Scientist: A tryptophan on one of the target's helices offers a broad ring to a binder. The target is the C-type lectin lectoxin-Thr1 from Ostreidae, or possibly one domain of it: MGSYLFPTLLIIIVSLKQSAGRCGHGRVEYGGKCYWFVKEPKTFFDALMVAYRARCQLLELQNKKEQWWLDLYLRLQGMNSVWLGFTDIQKEGHWIALSNRTKMTYSSWKRGEPNNAGGKEHCAVYTTEALGWIDYNCTGKLQFVCKY

The starting design, a 93-residue minibinder, is this: DDEEILRIIKKLIKAAEKAQDALLDMMEAYADAEENAEDDSDDDDDDERARLIERRIAFLKPMFVALQVFFEFLRRLERRAERRLARRRARRQ

In silico complex, binder last:
Amino acid sequence: MGSYLFPTLLIIIVSLKQSAGRCGHGRVEYGGKCYWFVKEPKTFFDALMVAYRARCQLLELQNKKEQWWLDLYLRLQGMNSVWLGFTDIQKEGHWIALSNRTKMTYSSWKRGEPNNAGGKEHCAVYTTEALGWIDYNCTGKLQFVCKY
Amino acid sequence: DDEEILRIIKKLIKAAEKAQDALLDMMEAYADAEENAEDDSDDDDDDERARLIERRIAFLKPMFVALQVFFEFLRRLERRAERRLARRRARRQ
């Protein structure tokens, strides 16, 4: 087993490169949906532009199970904090989902969040350090996840 | 024969999905139990709660990685099998 582990892994890796999964190259599948983990940090609005051009949506977490999958996969990717597709920029304290501009039905704010520190935190972030959401300055640069 | 192979791959994919779901259910249940214990005790234990959850994550991470890799591998096999079957059917027409 051990002496063949490396050649076996190489065969698997080559096979994966030659045959894209259901979601295509560079994307990962969970729950019948496809996710693109973008490591290049962007401001919230730049991340929205990237998502628009890629025809996907900035991730809007729907439930705890999706959130645990996200947390575990972020750690696998060496990522920590990512933008979520929720904002209260139009009306403070009134967080909406960007995809349909409706009020959120699921949220998982860290205790004491959102706190709008400094009066300029209007964009939602998932962070593995909090195991939950924080509000953050939309002009900061963070990695993000785009959902198809 | 090709149809049988594809059917087996689809069954394995469903089994892998169930295993992933169960793993995530375990994480959710563990986090809920730690949250309830925190509510009953002093908030000064927040660092201890965080450490316990991080230990559970570290314990489950290898299983999560293995399941994710295996699931993605099965999806690629499924696509290859589907393409092979489609080519065979096209040749018979």

Colleague: That is the target's Trp68, and both binder helices reach it. Nearby are the aromatic Trp69 and Tyr73 and the positively charged Lys64, Lys65 and Arg75. Every structure and binding outcome here is computed, with nothing measured.

Scientist: The binder's Ile57, on its second helix, rests against the target's Trp68 and Arg75. What does Ile57Arg do?

Colleague: It ranks far worse than the parent, the best design so far. No reliable pose emerges. Plausibly a long, positive side chain is unwelcome beside the target's own arginine.

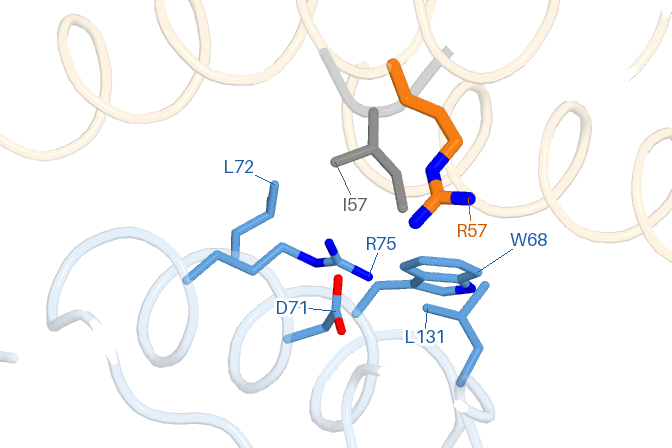
Ile57Arg near the target's Trp68 and Arg75, with the old side chain gray, the new one orange and target residues blue. Here and below, any dashes link polar atoms that lie close in one sampled model; the text counts only contacts that most of the models share.

Scientist: And Ile57Gly, removing the side chain that touches those two?

Colleague: The calculation disfavors it. Gly57 has no lasting contact, and the binder's Arg79 loses its hydrogen bond to the target's Ala20 backbone. Glycine offers no packing surface and may also loosen the helix.

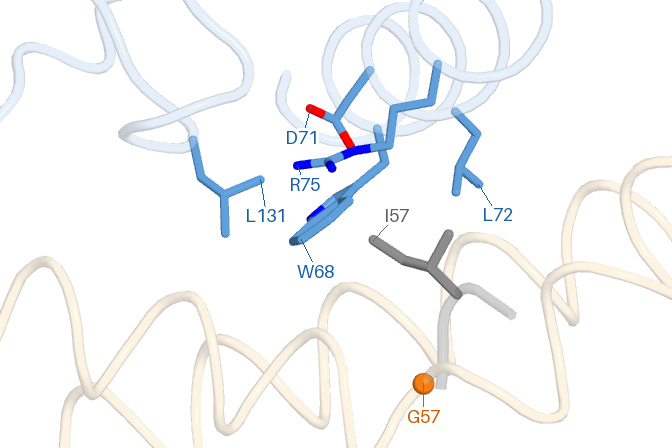
Ile57Gly with the target's Trp68, Leu72 and Arg75.

Scientist: On the binder's first helix, Gln20 lies against the target's Tyr30. How does Gln20Tyr fare?

Colleague: Predicted binding is weaker. The binder adopts a different pose, with Tyr20 against the target's Ile89 and Gln90. The ring may fit the original arrangement poorly.

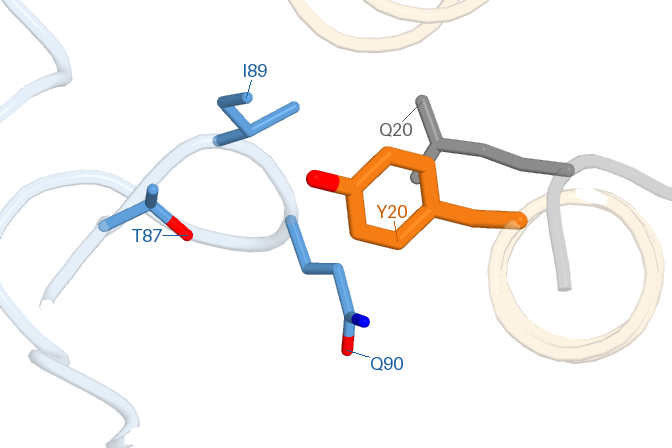
Gln20Tyr near the target's Ile89 and Gln90, with the old binder overlaid on the new pose.

Scientist: Late in the second helix, the binder's Arg79 touches the target's Ala20 and Gly21 and hydrogen-bonds to their backbone. What about Arg79Tyr?

Colleague: That variant ranks better and becomes the parent. Yet Tyr79 makes no consistent contact in this model, and the binder's Arg76 leaves the target's Ser19, so the contacts don't explain the gain. Shedding a positive charge near the target's Arg22 might help.

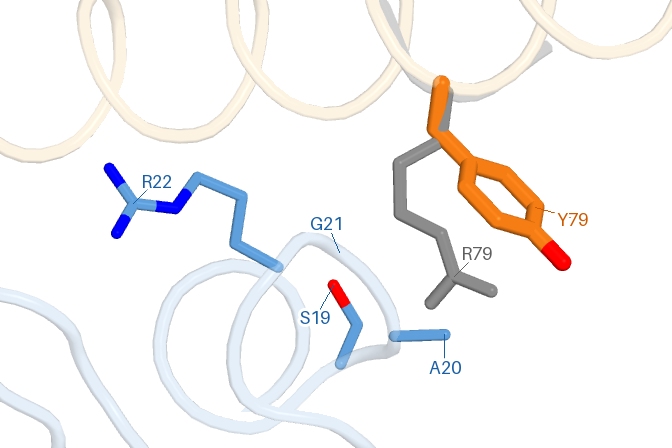
Arg79Tyr beside the target's loop from Ser19 to Arg22.

Scientist: The binder's Met27, on the first helix, leans on the target's Trp68. What happens with Met27Tyr?

Colleague: It ranks worse. Tyr27 keeps that contact, reaches the target's Leu72 and hydrogen-bonds to Asp71. But the binder's Ile57 comes off Trp68, and its Asp46 loses a salt bridge to the target's Arg111. The rigid ring probably makes its contacts at its neighbors' expense.

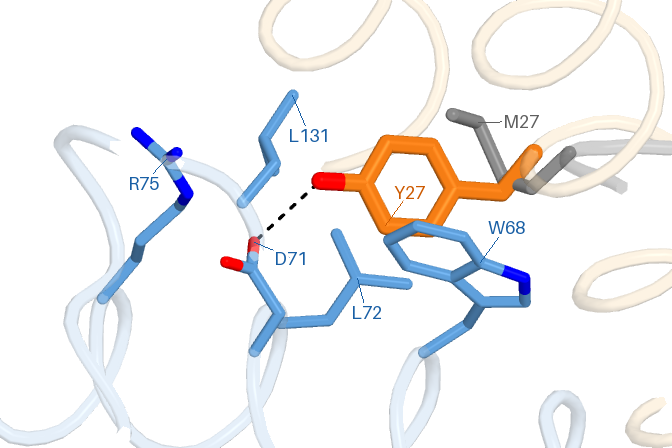
Met27Tyr with the target's Trp68, Asp71 and Leu72.

Scientist: The binder's Gln68, on the second helix, hydrogen-bonds to the target's Trp69 and sits against Tyr73. And Gln68Met?

Colleague: Predicted binding is much weaker. Met68 touches the target's Tyr73 and Leu76, but the hydrogen bond is gone. Although methionine is similar in size, this spot seems to need the polar amide.

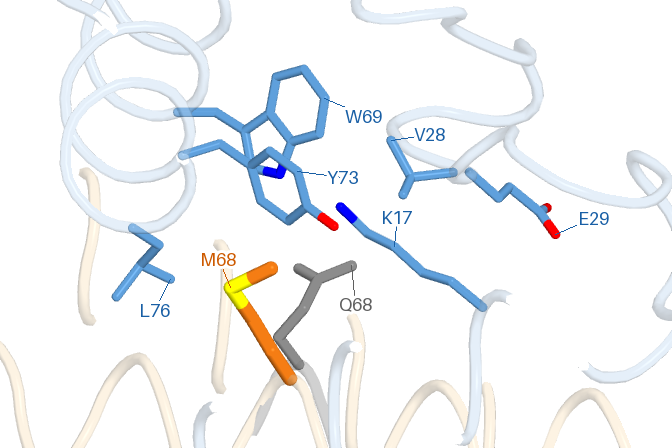
Gln68Met among the target's Trp69, Tyr73 and Leu76.

Scientist: Back on the first helix, the binder's Ala31 touches the target's Trp68. How does Ala31Gln compare?

Colleague: It is favored by the calculation, and the parent now carries both Tyr79 and Gln31. The glutamine still rests on Trp68 and adds a hydrogen bond to it, while the binder's Phe73 meets the target's Leu16. A longer, flexible side chain with a polar tip likely makes fuller use of the tryptophan.

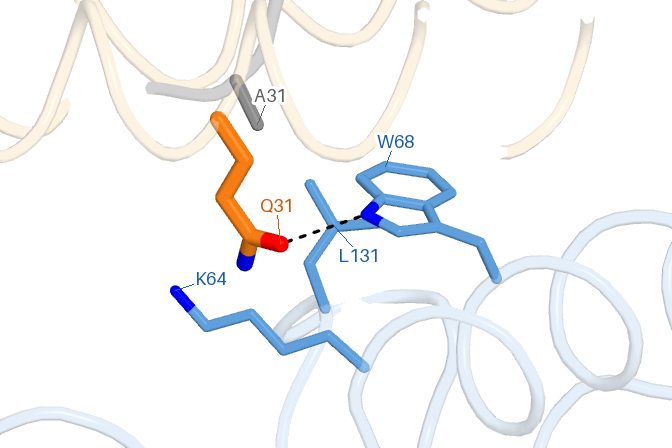
Ala31Gln with the target's Lys64 and Trp68.

Scientist: The binder's Met27 still touches the target's Trp68, a helical turn from Gln31. What does Met27Tyr do in this parent?

Colleague: Here it ranks far worse. Tyr27 hydrogen-bonds to the target's Asp71 and Arg75, but Gln31 loses its bond to Trp68. The binder's Asp32 and Glu35 also lose salt bridges to the target's Lys64, though its Glu28 gains one. Again, the ring appears to displace useful contacts.

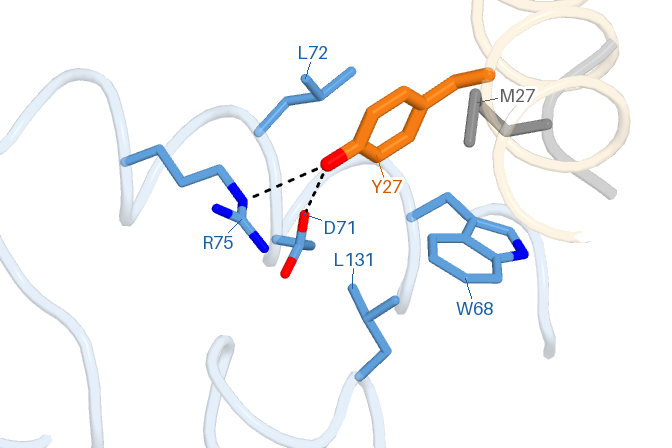
Met27Tyr near the target's Trp68, Asp71 and Arg75.

Scientist: The binder's Leu24, on the first helix, nestles among the target's Tyr30, Lys65, Trp68 and Trp69. What about Leu24Ile?

Colleague: The calculation disfavors that swap. Ile24 keeps the other partners but misses Trp68. Isoleucine branches closer to the backbone, so the difference is probably one of shape, since both are hydrophobic.

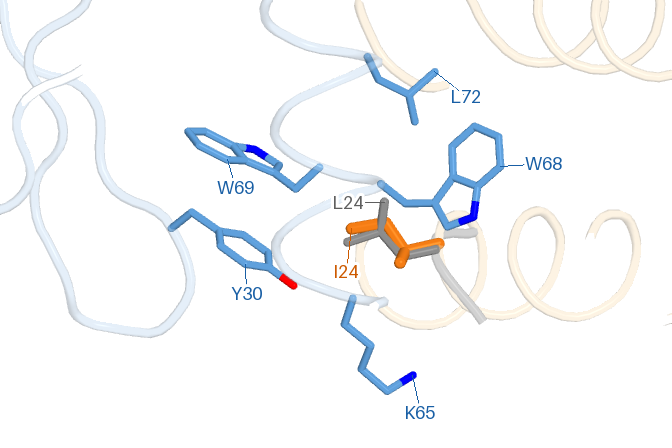
Leu24Ile among the target's Tyr30, Lys65, Trp68 and Trp69.

Scientist: On the second helix, the binder's Phe64 sits against the target's Trp69, Leu72 and Tyr73. And Phe64Leu?

Colleague: It ranks far worse, and the binder has no dependable placement. I infer that this hydrophobic patch needs a broad, flat ring, which the smaller leucine cannot supply.

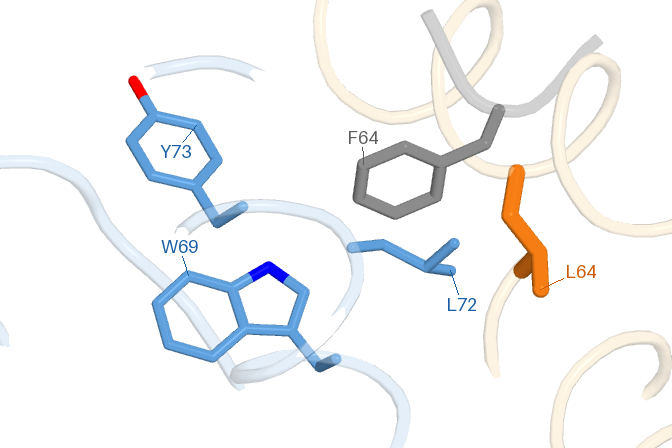
Phe64Leu with the target's Trp69, Leu72 and Tyr73.

Scientist: In the current parent's model, the binder's Tyr79 lies against the target's Ala20 and Gly21. How does Tyr79His do?

Colleague: Predicted binding is about the same, so tyrosine stays. His79 only grazes Ala20, and the binder's Arg76 returns to the target's Ser19. Close packing here seems unnecessary. Both rings are mostly uncharged, which fits the idea that removing arginine's charge helps, without proving it.

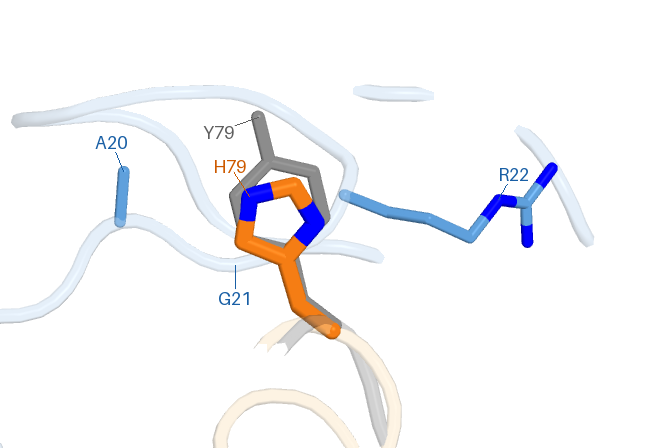
Tyr79His beside the target's Ala20, Gly21 and Arg22.

Scientist: The binder's Ile57 still contacts the target's Trp68 and Arg75. What comes of Ile57Thr?

Colleague: The ranking is essentially level, and the parent is kept. Thr57 has no persistent contact. The binder's Met27 gains the target's Leu72, while its Glu35 loses the bridge to Lys64. Since threonine is tolerated without isoleucine's packing, glycine's penalty may come more from flexibility, and arginine's from charge or bulk.

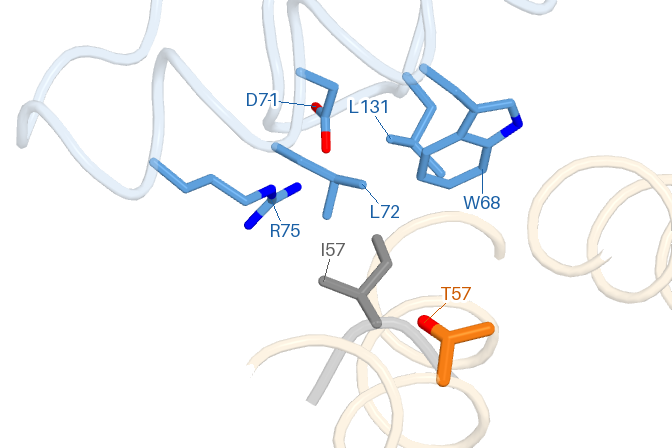
Ile57Thr with the target's Trp68, Leu72 and Arg75.

Scientist: A turn earlier, the binder's Glu54 forms a salt bridge with the target's Arg75. What about Glu54Asn?

Colleague: It ranks about equal and isn't carried forward. The shorter, neutral Asn54 hardly reaches Arg75. The bridge apparently adds little, perhaps because water competes for both charges.

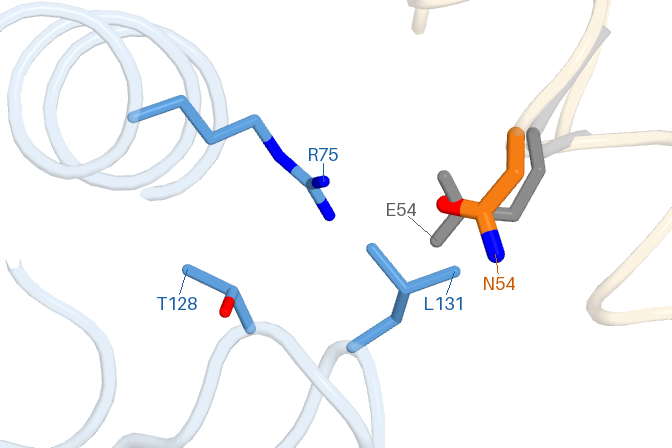
Glu54Asn near the target's Arg75, Thr128 and Leu131.

Scientist: The binder's Asp25, on the first helix, makes a salt bridge with the target's Lys65. And Asp25Ser?

Colleague: The calculation has no real preference, so aspartate remains. Ser25 hydrogen-bonds to the same lysine. That may be enough, especially with the binder's Asp21 also there to pair with Lys65.

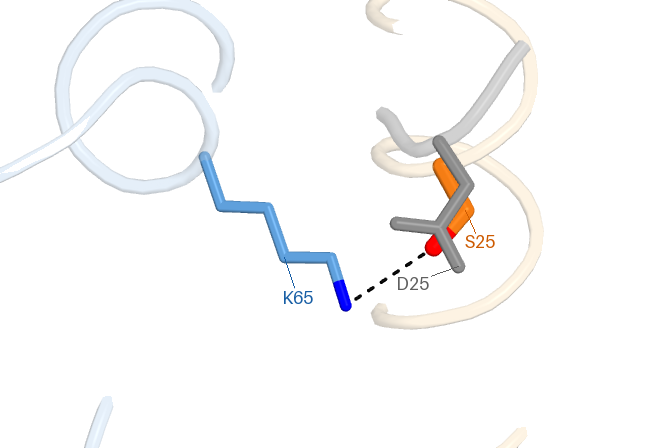
Asp25Ser beside the target's Lys65.

Scientist: In the loop between the binder's helices, Glu38 pairs its charge with the target's Arg111. What does Glu38His do?

Colleague: Predicted binding barely moves, and the parent stands. His38 holds no regular contact, but the backbone of the binder's Ser41 gains a hydrogen bond to Arg111. The loop can probably meet that arginine in more than one way.

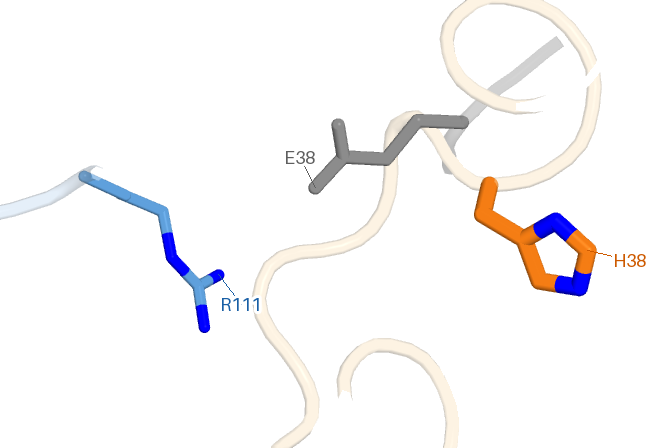
Glu38His near the target's Arg111.

Scientist: Which design comes out best overall?

Colleague: The one carrying Arg79Tyr and Ala31Gln. It ranks far better than the start, and its interface is confidently predicted. Its sequence is: DDEEILRIIKKLIKAAEKAQDALLDMMEAYQDAEENAEDDSDDDDDDERARLIERRIAFLKPMFVALQVFFEFLRRLEYRAERRLARRRARRQ

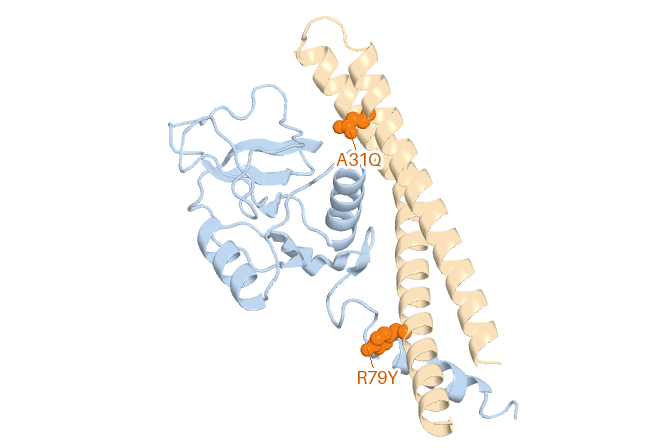
The final complex, with the target pale blue, the binder pale orange and the side chains changed from the start as orange spheres.

Scientist: So what does this target want from a binder?

Colleague: The predictions favor a close fit around the target's Trp68, Trp69 and Tyr73. On the binder, that means an aromatic ring at 64, leucine's shape at 24 and flexible methionine at 27. They also favor glutamines at 31 and 68, hydrogen-bonding to the target's Trp68 and Trp69 respectively. Binder position 57 accepts isoleucine or threonine, and 79 suits a mostly neutral ring, tyrosine or histidine. The salt bridges from 25, 38 and 54 each look dispensable when swapped singly.

In these models, the binder should avoid arginine or glycine at 57, tyrosine at 20 or 27, isoleucine at 24, leucine at 64 and methionine at 68. Extra contacts from a larger side chain are unlikely to pay if they disturb the fit around the target's tryptophans.